Substitutions in a minibinder against a PD(D/E)XK endonuclease domain

The target is a PD(D/E)XK endonuclease domain-containing protein from Pseudomonadota: MDVKSSQATGNAAMHYVAWQLSKKGWNVMPTTRNAKGSDLYCSNDAETIIFGVQSKGLSKRGPVGLGSNLTALRSDWWIITINAKSEDPTCFIMTRQEVIDLCFHSDPAKSRAGIQSYWLQPKAYDQPQFRDAWHRLGGPTR

The starting binder is a helical miniprotein of 77 residues: GSSKNSAKYKRDKKAIDKVLKAALIFFDDPMEKVIKNLEKFAKKGSKLAKKQLKLAKKAQKDVEKPMHDLIDELLAQ

Structure prediction before any mutation:
């Protein structure tokens, strides 16, 4: 149940993002499981523009985990979807560099778990310039 | 009184601690993962999980609380 619910949230977000990108004219190629790659790859018809998308889905507004090594982050674009299973999801469209620049680093010296990780907090992604900002991807030129 | 010494309590705490630490490593909707798992333990009678669940739900209302701070509070219960 809880594992299934968590997977459903991520799946809902990824499909919503793919649907939005398709409506805007991008060719969208979901990946099956790429240990180091993007969740989606997008191109225009001429294949002169190609980019990867990392999709992060949340059932509610909340923090996004980034792991312990920022140099391991992939994809050109990160799209955070909140309320992913609702009728009205909201997406935040960010570049990978913006995610790195705005993230929060936990202090492992003060952690009972002893785990170091980076986090993208809601106040970092929930900003007007990112909110449903599909235009930031540019338009596919045919 | 002696609930902390029971075999059930110790078993529950060991299992819960693993779930809590996993939320800091596997980042797909970590707050939802914490809440849902604590609910499962509470439903099975874990007094520890019921207490932890109250703390986690309070933190859910303050979404800017760092996950590490929440997890440390829960591990300390």
């Amino acid at each position: 149940m809880d594992v299934k619910s968590s997977q459903a949230t991520g799946n809902a977000a990824m499909h919503y993002v793919a649907w939005q990108l398709s409506k805007k004219g991008w060719n969208v190629m979901p990946t099956t499981r790429n240990a180091k790659g993007s969740d989606l790859y997008c191109s225009n018809d001429a294949e002169t523009i190609i980019f990867g998308v990392q999709s992060k889905g949340l059932s509610k507004r909340g923090p996004v985990g980034l792991g312990s090594n920022l140099t391991a982050l992939r994809s050109d674009w990160w799209i955070i979807t909140i309320n992913a299973k609702s009728e009205d999801p909201t997406c935040f469209i960010m570049t990978r560099q913006e995610v790195i620049d705005l993230c929060f680093h936990s202090d492992p010296a003060k952690s009972r778990a002893g785990i170091q990780s980076y986090w993208l907090q809601p106040k970092a992604y929930d900003q007007p310039q990112f909110r449903d900002a599909w235009h930031r991807l540019g338009g596919p030129t045919r | 009184g002696s609930s902390k010494n029971s075999a059930k309590y110790k078993r529950d705490k060991k299992a819960i601690d693993k779930v809590l630490k996993a939320a800091l490593i596997f980042f797909d909707d970590p707050m939802e993962k914490v809440i849902k798992n604590l609910e499962k333990f509470a439903k099975k009678g874990s007094k520890l999980a019921k207490k932890q669940l109250k703390l986690a739900k309070k933190a859910q209302k303050d979404v800017e609380k760092p996950m590490h701070d929440l997890i440390d509070e829960l591990l300390a219960q």

The site includes the target's strand residues Leu58, Phe104, Ser106 and Trp119, along with loops bearing Asp2, Arg61, Arg112 and Ile115. All structures and outcomes here come from computational prediction, and real binding may differ. Each design is made from, and compared with, the best one so far, called the template.

The binder's Lys33, in its second helix, has no consistent contact with the target. Tell me if K33F compromises predicted binding.

It doesn't; it strengthens it greatly in the model, and this design becomes the template. Phe33 rests against the target's Met1, Asp2 and Val3, while binder Val19 and Ala22 gain contact with Met1, and binder Phe27 with Val3. The ring probably completes a nonpolar surface on which the target's N-terminus can settle.

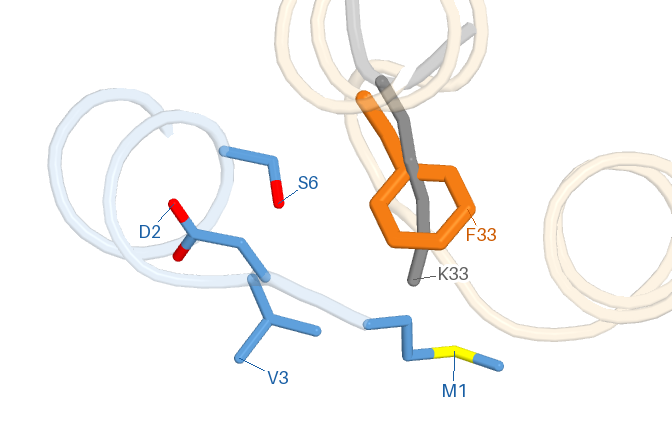
K33F beside target Met1, Asp2, Val3 and Ser6, with the old side chain gray, the new one orange and target residues blue. Here and below, any dashes link polar atoms that lie close in one sampled model; the discussion ignores those that don't recur across predictions.

The binder's Lys18, in the first helix, grazes target Met1. Its loop residue Glu64 forms a salt bridge with target Arg61, hydrogen bonds with Gln121 and Lys123, and lies against Pro122. Does K18L with E64L improve predicted binding?

No, it makes predicted binding far worse. The binder cannot be placed reliably. Losing the charge pair with target Arg61 is a plausible cause, though the two substitutions are not separated here.

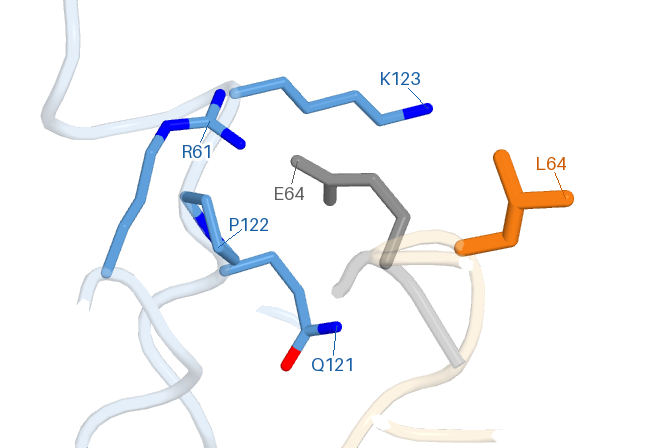
E64L, overlaid on the template's pose, with target Arg61, Gln121, Pro122 and Lys123.

Does E64I alone, replacing that same partner of target Arg61, give better predicted affinity than the template has?

No, much poorer predicted affinity. Ile64 finds no lasting contact, and farther away binder Leu24 loses target Ile115 and binder Leu75 loses target Ala113. The glutamate seems to help seat the whole binder through polar interactions that a hydrocarbon side chain cannot supply.

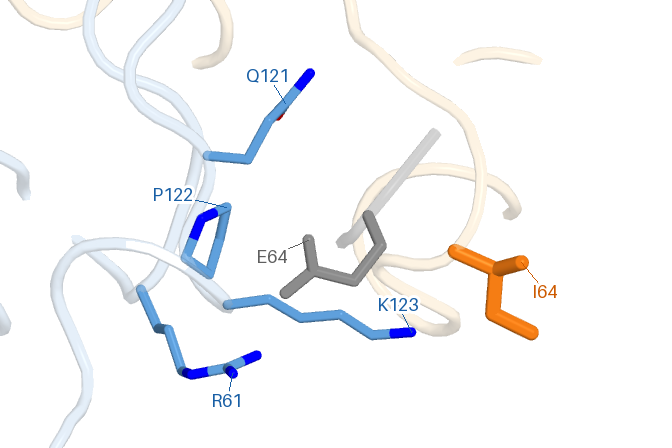
E64I with target Arg61, Gln121, Pro122 and Lys123.

The binder's Phe33 lies against target Met1, Asp2 and Val3. Tell me if F33Y compromises modelled binding.

Yes, modelled binding is compromised, so phenylalanine stays. Tyr33 touches the same residues, and the contacts do not explain the drop. Perhaps its hydroxyl is costly to shield from water.

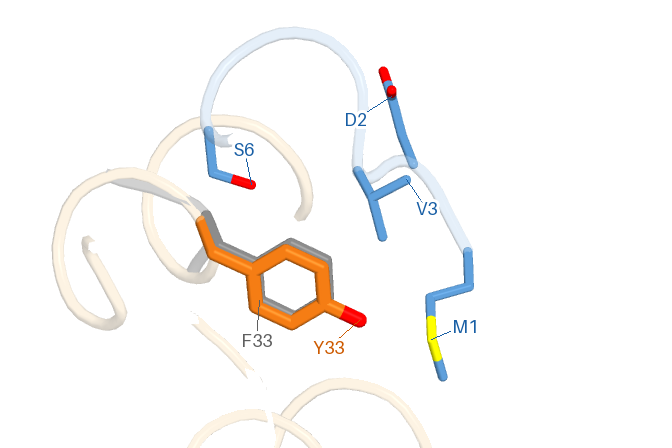
F33Y with target Met1, Asp2, Val3 and Ser6.

The binder's Lys18 brushes target Met1, and its Leu75, in the fourth helix, leans on target Arg112 and Ala113. Does K18A with L75K improve predicted binding?

No, binding is predicted to be far worse. Ala18 still brushes Met1, but Lys75 has no settled contact, and binder Asp72 loses its contact with target Ser111 and its hydrogen bond to the Arg112 backbone. A positive charge in place of leucine beside an arginine is the likelier culprit, although K18A may contribute.

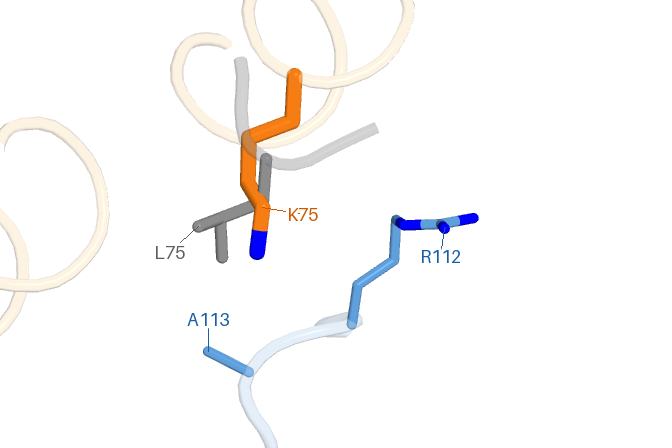
L75K with target Arg112 and Ala113.

The binder's Lys21, in the first helix, just reaches target Ala113 and Ile115, while its Glu64 pairs with target Arg61. Does K21M with E64M give better computed affinity than the template has?

No, far poorer computed affinity, with no dependable bound arrangement. Methionine is flexible but uncharged, so the result fits a need for the acid at position 64. The share due to K21M is unknown.

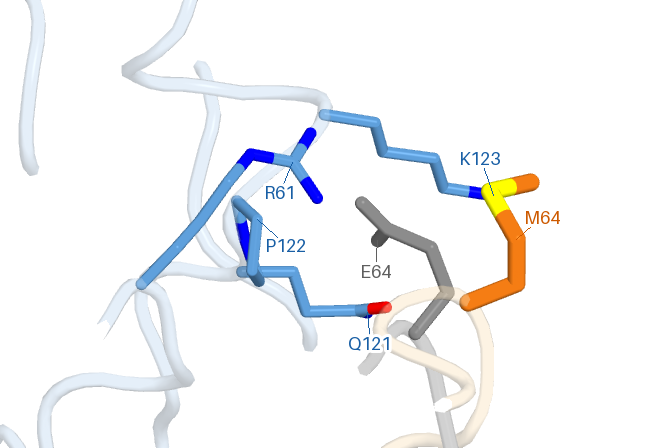
E64M with target Arg61, Gln121, Pro122 and Lys123.

The binder's loop residue Asp28 makes a salt bridge with target Lys56, and its Pro30, at the start of the second helix, sits against target Trp119. Tell me if D28K with P30Y compromises predicted binding.

Yes, predicted binding is severely compromised, and the binder's position becomes uncertain. Lys28 may repel target Lys56, and tyrosine may be too large for the proline's place. Either could be enough.

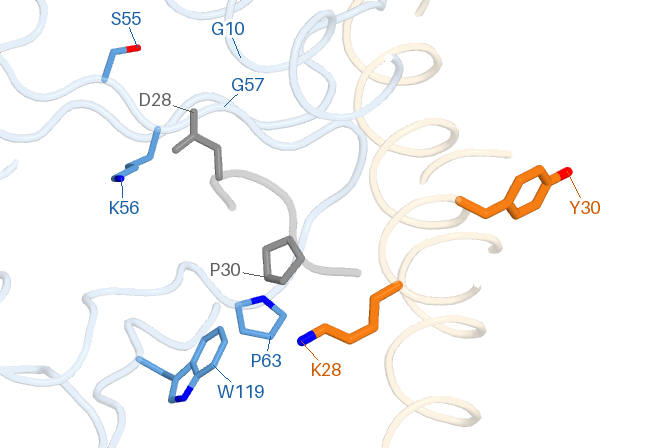
D28K and P30Y, overlaid on the template's pose, with target Gly10, Ser55, Lys56, Gly57, Pro63 and Trp119.

In the second helix, binder Glu32 hydrogen bonds to target Ser5 and Thr9 and pairs with Lys85. In the fourth, binder His68 touches target Ser106 and hydrogen bonds to the Ile115 backbone. Does E32D with H68P improve predicted binding?

No, the prediction is roughly neutral, and the template stays. The shorter Asp32 keeps only the bond to Ser5, while Pro68 fits against target Phe104, Ser106 and Trp119. New nonpolar contact may offset lost polar bonds, or both substitutions may matter little.

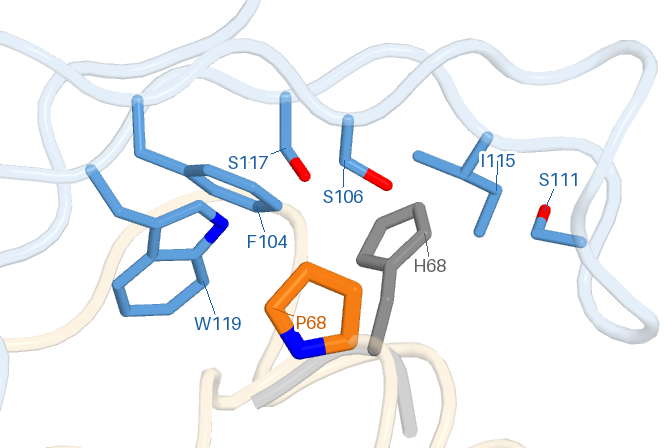
H68P with target Phe104, Ser106, Ser111, Ile115, Ser117 and Trp119.

The binder's Leu24, in the first helix, contacts target Ile115 and Trp119. Its Asn37, in the second, hydrogen bonds to the backbone of target Asp2. Does L24V with N37K give better expected affinity than the template has?

No, expected affinity is much poorer. No trustworthy complex emerges. Valine may be too short to reach the nonpolar patch, and lysine may fail to replace the amide's hydrogen bond, but their effects cannot be told apart.

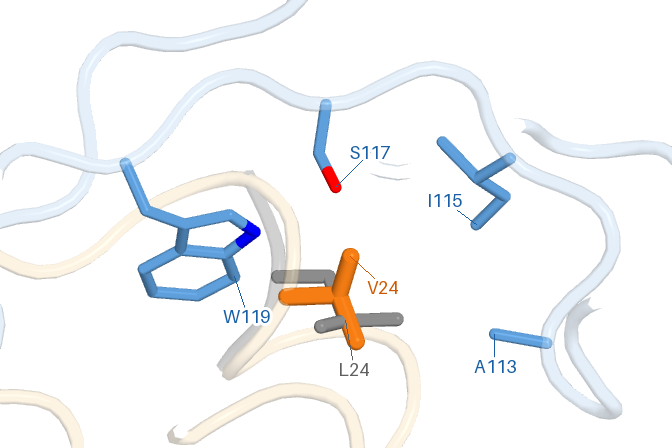
L24V with target Ala113, Ile115, Ser117 and Trp119.

The binder's Asp28 is still paired with target Lys56. Tell me if D28Y alone compromises predicted binding.

Yes, predicted binding suffers greatly, and the model cannot settle on a placement. This template probably depends on the salt bridge, which a neutral ring cannot form.

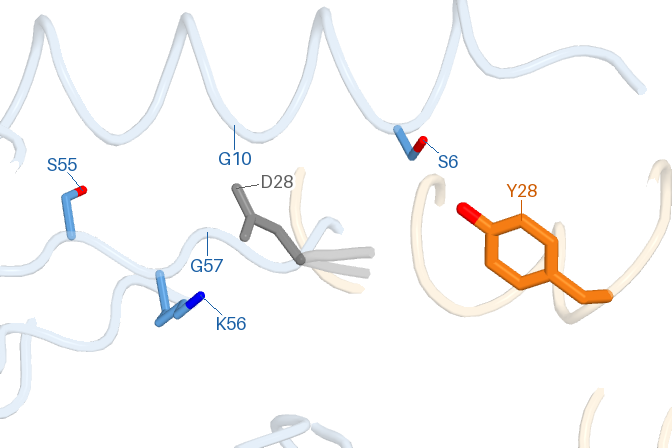
D28Y, overlaid on the template's pose, with target Ser6, Gly10, Ser55, Lys56 and Gly57.

The binder's Asn37 holds the backbone of target Asp2, and its Ala76, late in the fourth helix, skims target Arg112. Does N37A with A76Y improve modelled binding?

No, it makes modelled binding far worse, leaving no reliable contacts to inspect. Alanine has no side-chain group for the bond to Asp2, which may explain the loss, though the bulky Tyr76 could also interfere.

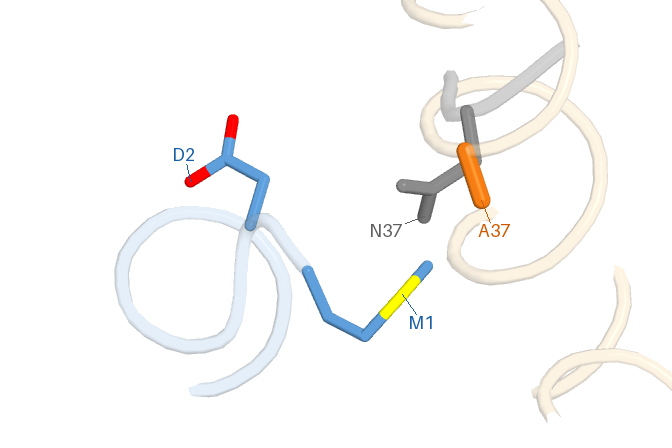
N37A with target Met1 and Asp2.

With binder Asp28 on target Lys56, and binder His68 on target Ser106 and Ile115, does D28F with H68Y give better predicted affinity than the template has?

No, far poorer predicted affinity. The bound geometry is unresolved. Removing the salt bridge from this template could account for that, as with D28Y, so little can be concluded about Tyr68.

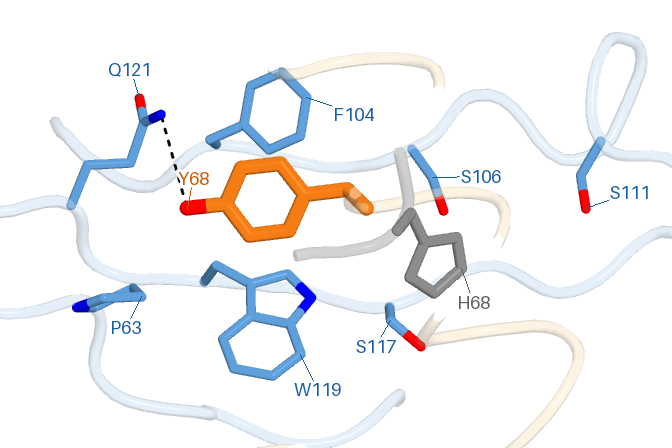
H68Y with target Pro63, Phe104, Ser106, Ser111, Ser117, Trp119 and Gln121.

The binder's Asn37 bonds to target Asp2, and its Leu75 rests on target Arg112 and Ala113. Tell me if N37M with L75Q compromises computed binding.

Yes, computed binding is badly compromised, and no convincing placement is found. One substitution removes a hydrogen-bonding amide and the other makes a nonpolar contact polar, so both may cost something.

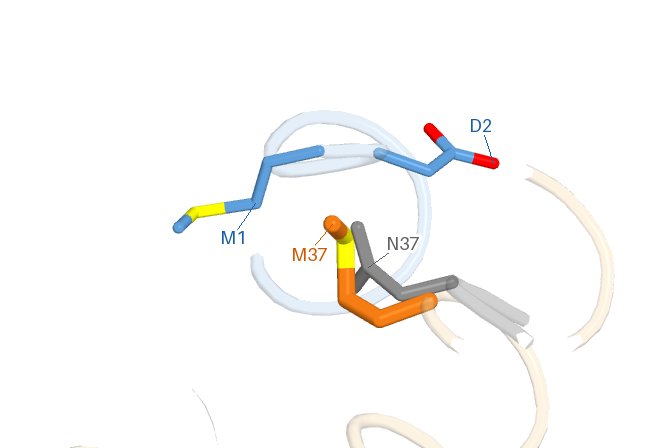
N37M with target Met1 and Asp2.

The binder's loop residue Lys65 makes only glancing contact with target Pro63 and Gln121. Does K65Q improve predicted binding?

No, it makes predicted binding worse. Gln65 retains a faint contact with Gln121, and so small a change in contacts offers no clear explanation.

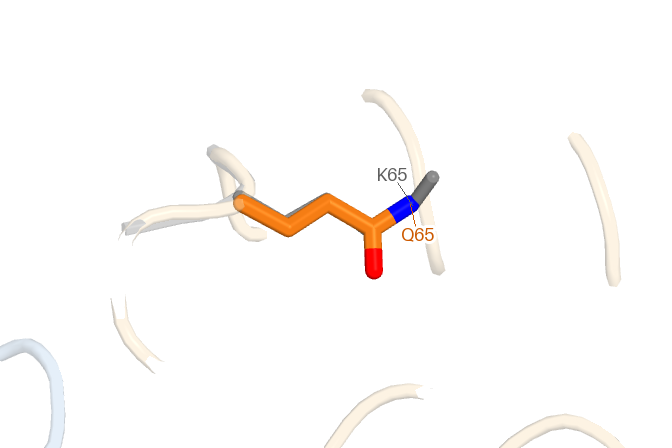
K65Q, with no target residue near enough to be drawn.

The binder's loop residue Phe27 lies on target Val3, and its His68 meets target Ser106 and the Ile115 backbone. Does F27K with H68P give better predicted affinity than the template has?

Yes, much better predicted affinity, and both substitutions join Phe33 in the template. The backbone of Lys27 hydrogen bonds to target Lys56, and Pro68 sits against target Ser106 and Trp119. Binder Phe26 now covers target Val3 and Ser6, binder Lys21 settles on target Ile115, and binder Asp28 gives up its salt bridge with Lys56. The loop appears to rearrange. Since H68P with E32D is neutral, F27K may be important, but neither substitution is tested alone.

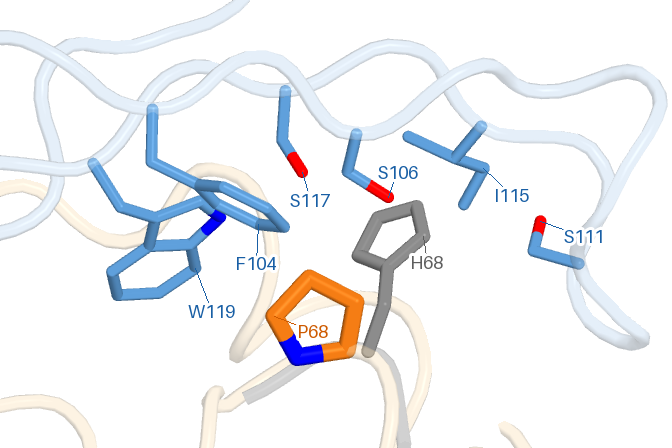
H68P with target Phe104, Ser106, Ser111, Ile115, Ser117 and Trp119.

The binder's Lys36, in the second helix, lies against target Ser5, and its Leu75 against target Arg112 and Ala113. Tell me if K36E with L75K compromises predicted binding.

Yes, predicted binding is compromised, and neither is kept. Glu36 and Lys75 only graze Ser5 and Arg112, respectively. Binder Asp72 also loses target Ser111, and binder Ala76 loses Arg112. This echoes the earlier L75K design and suggests that lysine loosens this end of the helix, though Glu36 may add to the loss.

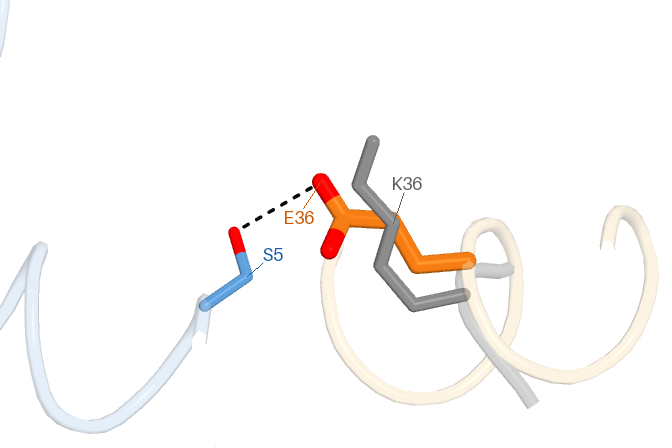
K36E with target Ser5.

The binder's Asp28 now touches target Ser6, and its loop residue Val63 contacts target Arg61 and Pro122. Does D28Y with V63S improve predicted binding?

Yes, predicted binding improves, and both are kept. Tyr28 lies along target Ser6 and Gln7, Ser63 hydrogen bonds to target Arg61, and binder Gln60 gains contact with target Lys60. D28Y is very damaging in the earlier template, but here there is no salt bridge to lose, which may be why the ring is accepted. The gain could come from either substitution or both.

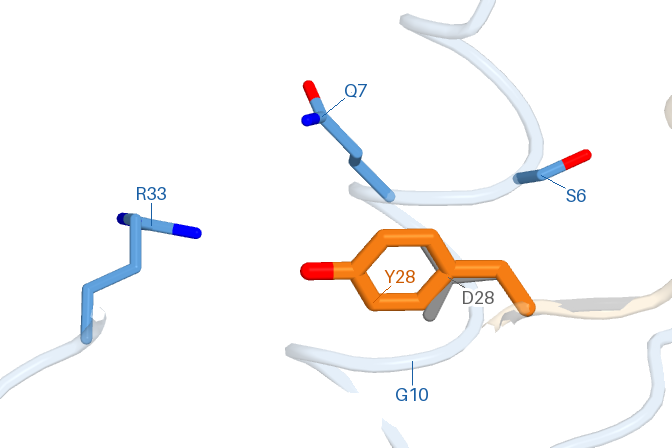
D28Y with target Ser6, Gln7, Gly10 and Arg33.

The best design carries F27K, D28Y, K33F, V63S and H68P, has a confidently modelled interface, and is predicted to bind far better than the start: GSSKNSAKYKRDKKAIDKVLKAALIFKYDPMEFVIKNLEKFAKKGSKLAKKQLKLAKKAQKDSEKPMPDLIDELLAQ

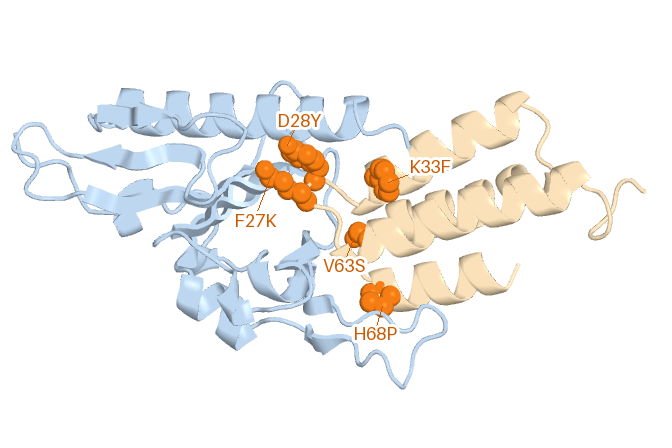
The final complex, with the target pale blue, the binder pale orange and side chains that differ from the start as orange spheres.

The predictions favor a binder that holds the target's N-terminus as well as its strands and loops. Phenylalanine at binder position 33, against target Met1 to Val3, has the clearest support and outperforms both lysine and tyrosine. Nearby, an amide at 37 appears useful for bonding to the target's backbone. Target Arg61 is best met by glutamate at 64, with serine at 63 able to add a hydrogen bond.

Nonpolar binder residues Leu24, Pro30, Met67 and Pro68 cover the patch around target Phe104, Ile115 and Trp119, while binder Asp72 and Leu75 hold the target's Arg112 loop. Support for these comes from modelled contacts and paired substitutions only. Position 28 seems to depend on its neighbors: aspartate is favored while it pairs with target Lys56, and tyrosine fits in the design that also has Lys27, Ser63 and Pro68.

The predictions argue against nonpolar residues at 64 and glutamine at 65 and, less directly, against replacing Asn37 or putting lysine or glutamine at 75.